Side chain replacements in a minibinder against VorD

The target was the archaeal ketoisovalerate oxidoreductase subunit VorD: MFILSSAVSISMAKDKKLVQSTNCNGCGICVTVCPTNTKLSKAEDFDIEAAKLAIHVTNGNAVIDYEACIACGICSKNCPVGSLTMVQI

The starting design was a helical minibinder of 71 residues: KSKKGAKEEAAKNNTELNKLAEKNPEVKKKKKKIQKKLMKAVGSAKSDDDMDDAFVDFVDDAEEIIAEARS

Binder helix 1 lay against target G26, C27, I29 and N78. Helix 2 covered target T32, N37, T38 and S41 and reached a loop where hydrophobic F46 and I48 sat among acidic E44, D47 and E49. Helix 3 touched target V33. All structures and binding outcomes here were a model's in silico predictions, not measurements. Each step altered the current lead, the best design up to that point, and only improvements were carried forward. Residues below belong to the binder unless labelled as the target's.

The first step, K28M, left computed binding unaltered. In helix 2, K28 had formed a salt bridge with target E49, whereas methionine made no lasting contact. Nearby K31 took over the bridge, which may have covered the loss.

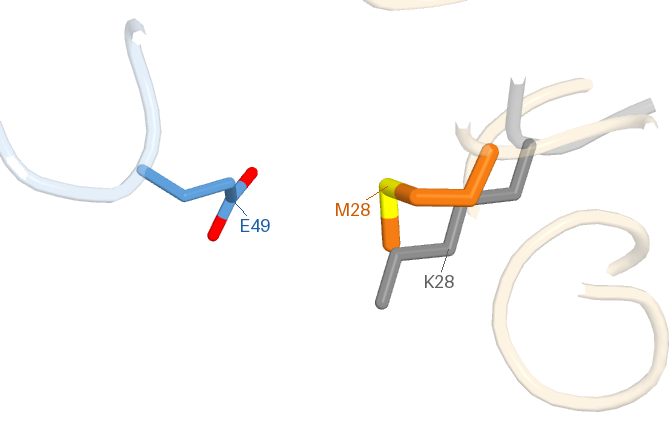
K28M beside target E49, with the old side chain gray, the new one orange and the target residue blue. These views use one predicted model apiece and draw its polar contacts as dashes; the discussion ignores those that don't recur across predictions.

K7R was predicted to bind on a level with the current lead. Arginine kept the hydrogen bond from helix 1 to target N78 but lost the lysine's packing against that residue, apparently at little cost.

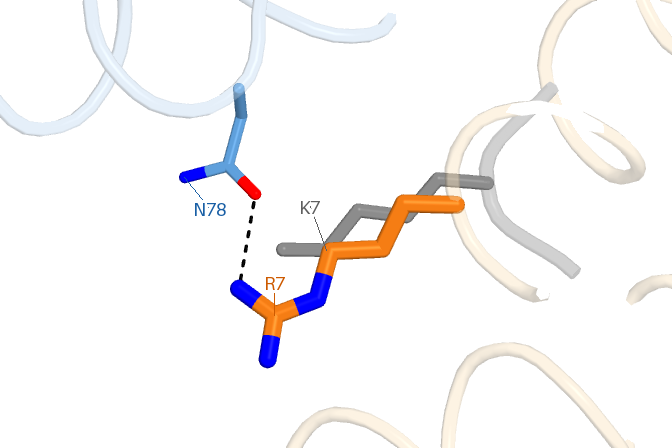
K7R beside target N78.

With K36Q, predicted affinity showed no departure from the lead. Glutamine stayed against target F46, added packing on target I48, and exchanged a hydrogen bond to the backbone of target E44 for one to that of I48. Other contacts formed while the K28 salt bridge disappeared, so gains and losses may have balanced.

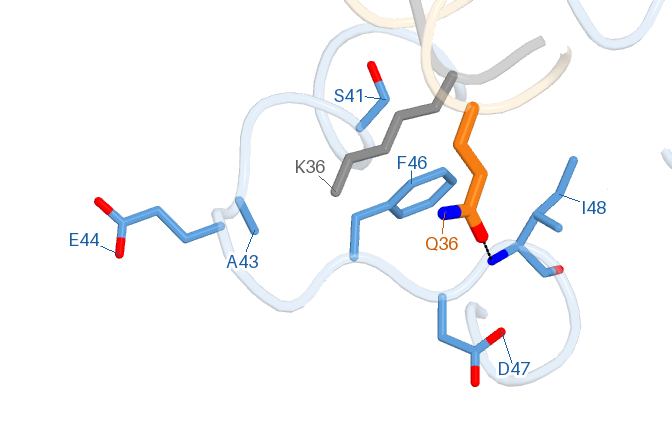
K36Q among target S41, A43, E44, F46, D47 and I48.

Together, A11I and K36Y were expected to weaken the complex. Isoleucine reached target P80 in addition to C27 and I29, and tyrosine made much the same contacts as glutamine had. However, V42 left target T38 and F55 left target V33. The added bulk may have shifted the binder, although neither replacement could be blamed alone.

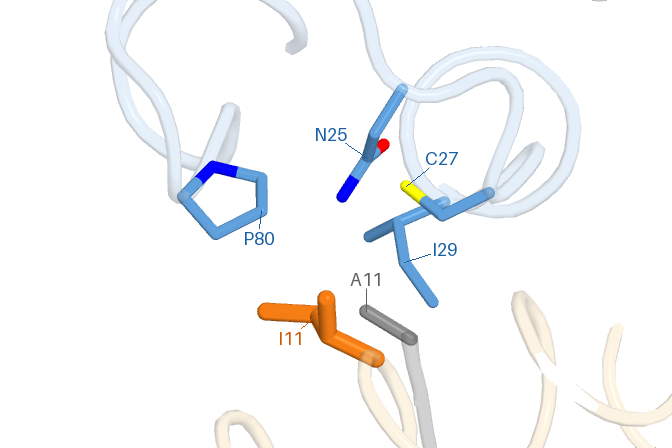
A11I among target N25, C27, I29 and P80.

N13A kept modelled affinity unchanged. Neither side chain at this helix 1 position engaged the target steadily, and a shift of V42 from target T38 to V33 had no evident consequence.

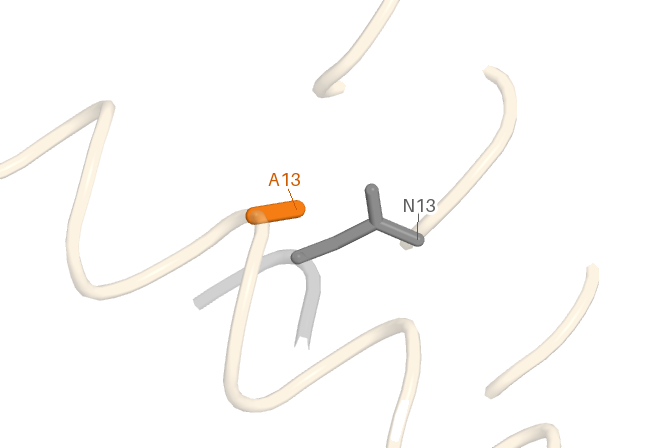
N13A, with no target residue near enough to draw.

Far weaker binding was computed for F55S. The phenylalanine in helix 3 had rested on target V33, and with serine the binder could not be placed reliably. That contact had vanished harmlessly with K28M, so the ring probably did more than touch V33, perhaps supporting the packing of the binder's own helices.

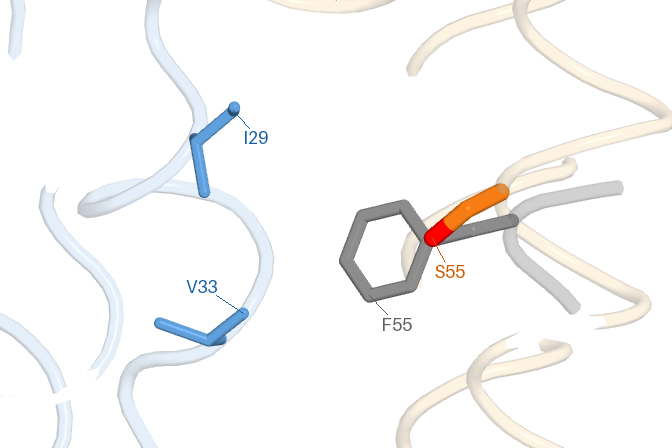
F55S beside target I29 and V33.

The prediction for N14Y with M39T placed the pair level with the lead. N14 had touched target C27 and bonded to its backbone; tyrosine spread across target C27, G28, I29 and T32, bonding to the G28 backbone instead. The shorter T39 kept target T32 and S41 and gained T38, but lost N37 and F46. One replacement may have offset the other.

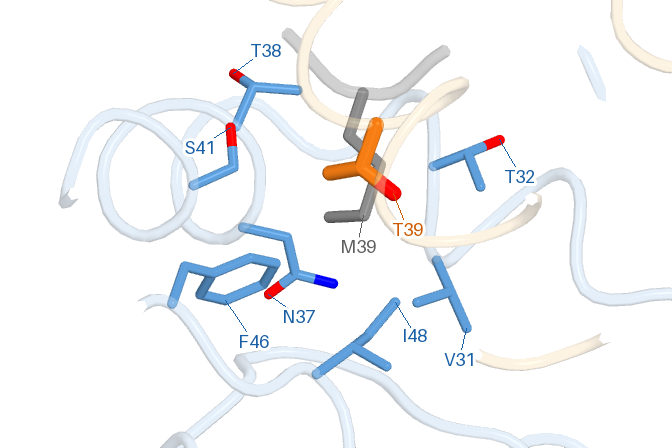
M39T among target V31, T32, N37, T38, S41, F46 and I48.

L38M with M51Q brought no change in predicted affinity. Methionine lay against target T32 as leucine had, a conservative hydrophobic exchange, while position 51 in helix 3 only grazed the target with either side chain.

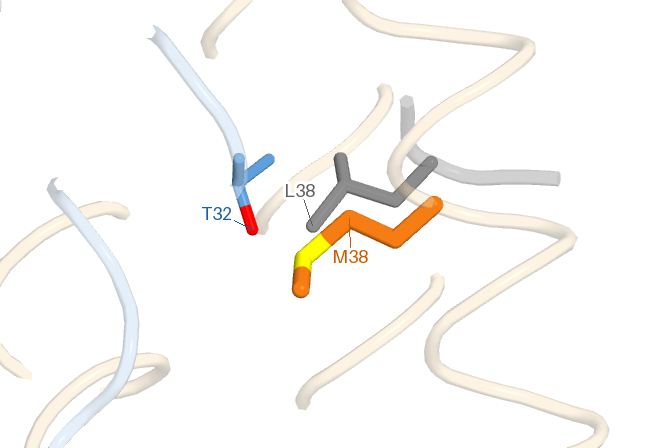
L38M beside target T32.

T15I was expected to strengthen the complex, and it became the current lead. Threonine in helix 1 had only brushed target N25 and C27, whereas isoleucine packed against both. Exchanging a hydroxyl for an ethyl group plausibly supplied the reach and nonpolar surface to cover this loop. F55 also shifted from target V33 to T32.

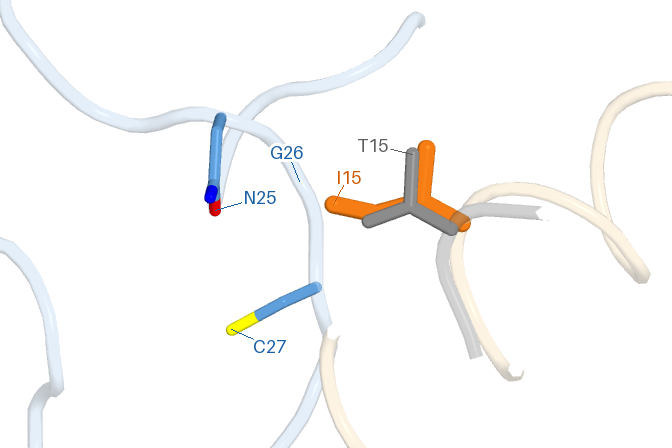
T15I beside target N25, G26 and C27.

Q35M with E64K raised modelled affinity, and both were carried forward. Glutamine in helix 2 had touched target I48; methionine spanned I48 and T32, a setting suited to a flexible nonpolar chain. Position 64 in helix 3 had no stable contact before or after, but its charge reversal could have mattered indirectly, so the credit belonged to the pair.

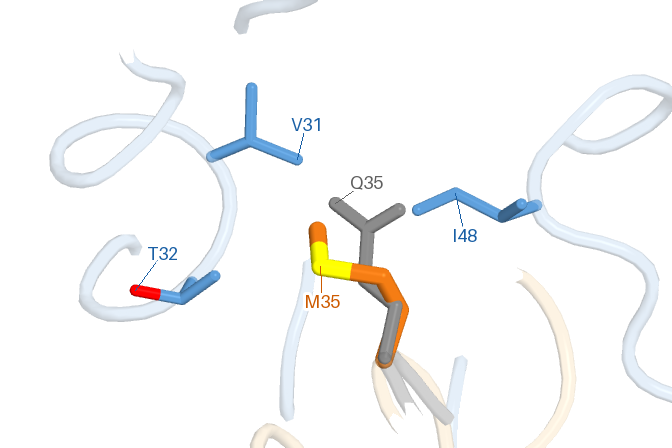
Q35M beside target V31, T32 and I48.

Computed binding was unaltered by K7M. Lysine in this lead lay against target I29 and N78 and hydrogen bonded to the latter. Methionine kept only the N78 packing, suggesting that the hydrogen bond was dispensable.

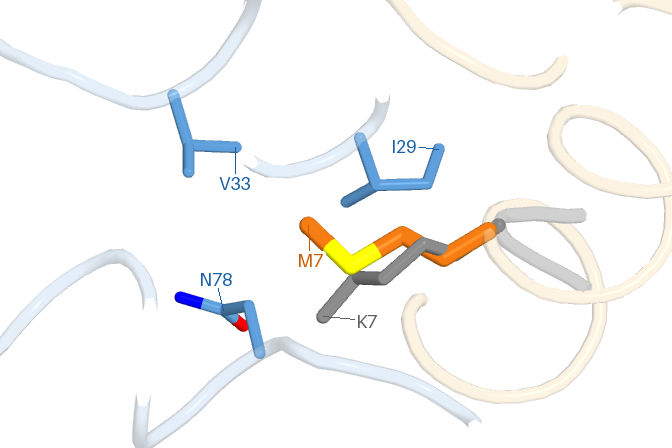
K7M beside target I29, V33 and N78.

F58H ranked above the current lead in predicted binding and was retained. Neither ring at this helix 3 position made a persistent target contact. Elsewhere, N14 regained packing on target C27 and N18 its hydrogen bond to the target G26 backbone, while K36 lost a bond to the target A43 backbone. The effect was presumably indirect, perhaps a small adjustment of the helices.

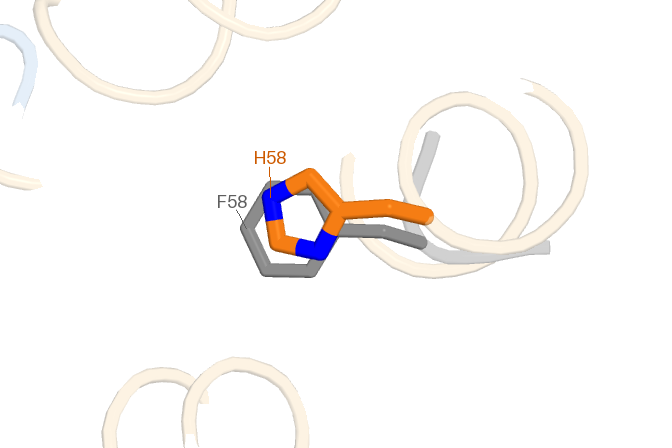
F58H, with no target residue near enough to draw.

For D52K, predicted affinity did not depart from the lead. The replacement reversed a charge on helix 3, but neither aspartate nor lysine found a steady partner on the target.

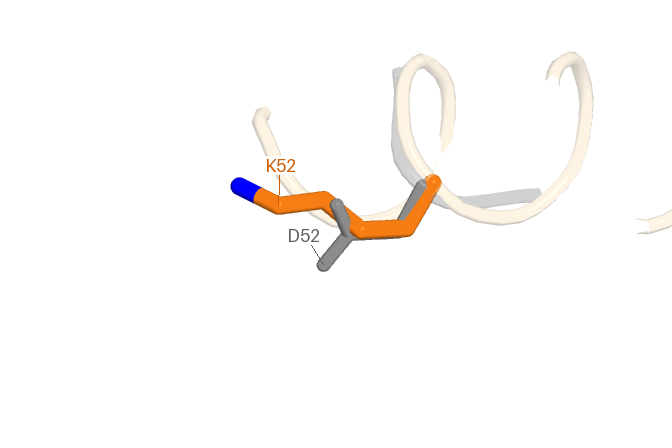
D52K, with no target residue near enough to draw.

K32R with F55N was expected to weaken the complex greatly. K32 had formed salt bridges with target D47 and E49; arginine, despite its like charge, kept only packing on target I48. Asparagine lost the contacts of F55 with target I29 and V33, and K7, K28 and M35 each lost an interaction too. The result echoed F55S, another small polar substitute, although the share due to K32R remained unknown.

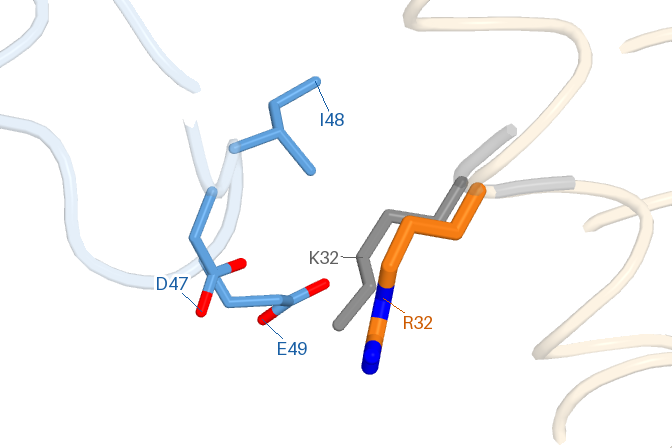
K32R beside target D47, I48 and E49.

K7R, tried again on the newer lead, kept modelled affinity where it was. Arginine preserved the hydrogen bond to target N78 while giving up packing on target I29 and N78, again suggesting a tolerant position.

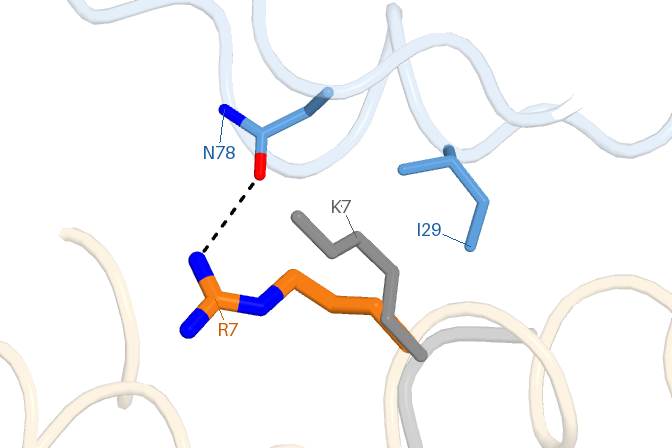
K7R beside target I29 and N78.

For A10L with A11T, computed binding was far weaker. Leucine settled on target I29, which A10 had scarcely reached, but position 11 and F55 both lost that residue, and I15 came away from target C27. As in the step containing A11I, a branched side chain may have crowded a close approach that alanine allowed, though position 11 was never varied alone.

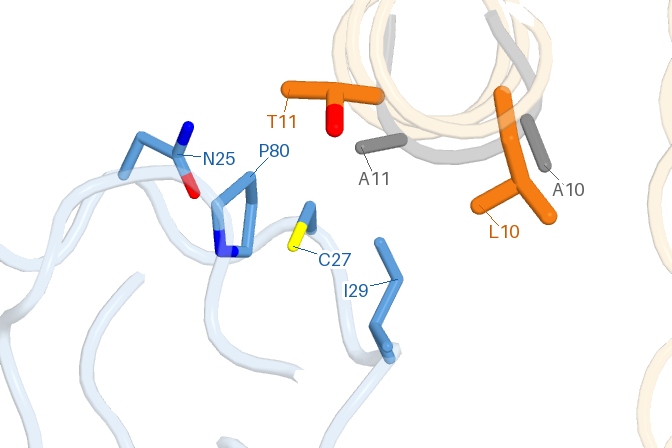
A10L and A11T among target N25, C27, I29 and P80.

K7S with I15S fell far below the lead in predicted binding. S7 only skimmed target I29 and N78, and S15 hardly reached target N25 and C27. Shortening both side chains probably loosened helix 1 at two points, and a new contact between M35 and target G28 did not compensate.

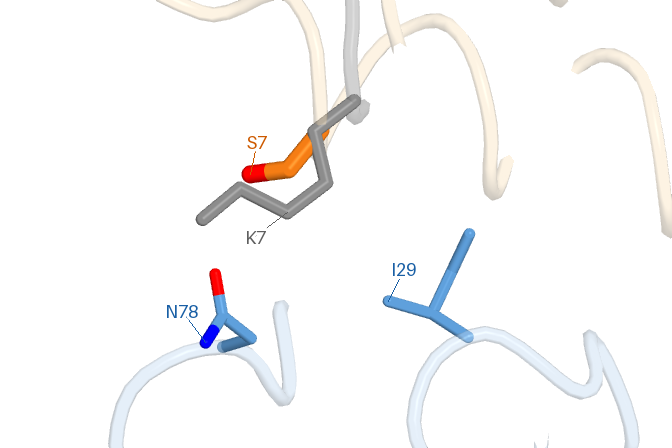
K7S beside target I29 and N78.

Combining K7M and D52K improved predicted affinity over the lead, and both were kept. Methionine again retained packing on target N78 without the hydrogen bond or the target I29 contact, and K52 had no steady partner. Each replacement had been neutral alone, K7M on an earlier lead, and the contacts did not explain their joint benefit.

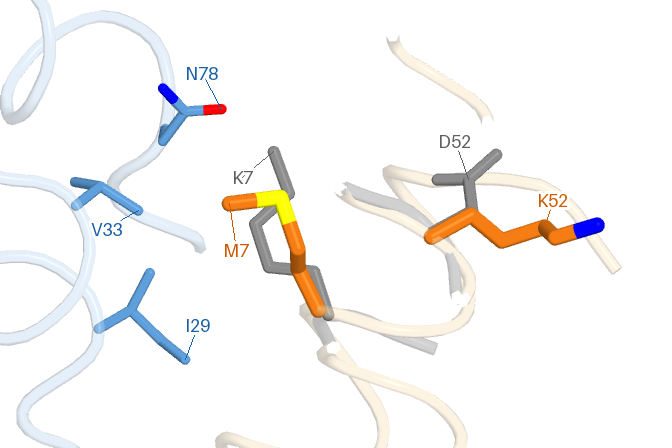
K7M and D52K, with target I29, V33 and N78.

The best design thus carried K7M, T15I, Q35M, D52K, F58H and E64K. It was predicted to bind far better than the start, with a confidently modelled interface.

Its sequence was: KSKKGAMEEAAKNNIELNKLAEKNPEVKKKKKKIMKKLMKAVGSAKSDDDMKDAFVDHVDDAEKIIAEARS

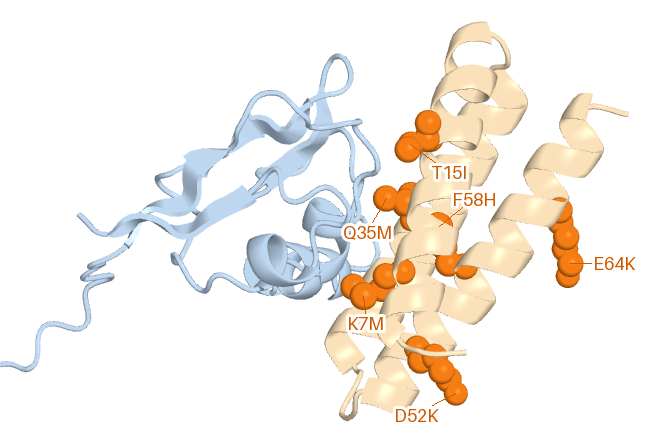
The final complex, with the target pale blue, the binder pale orange and the side chains that differ from the start as orange spheres.

Overall, the predictions favored close nonpolar packing bordered by polar contacts. On helix 1, this meant a small A11 against target C27 and I29, a larger hydrophobic I15 over target N25 and C27, and a long side chain at position 7 reaching target N78, with N14 and N18 bonding to the target backbone. On helix 2, M35, L38 and M39 gathered around target T32, with both methionines reaching target I48, while K28 and K32 met the acidic loop. On helix 3, they favored aromatic F55 against target I29 and V33, and histidine at position 58, away from direct contact.

Positions 13, 28 and 36 each tolerated a single replacement. The changes to avoid, by these predictions, were small polar residues at position 55 and, on the evidence of paired replacements only, added bulk around position 11 or serines at positions 7 and 15.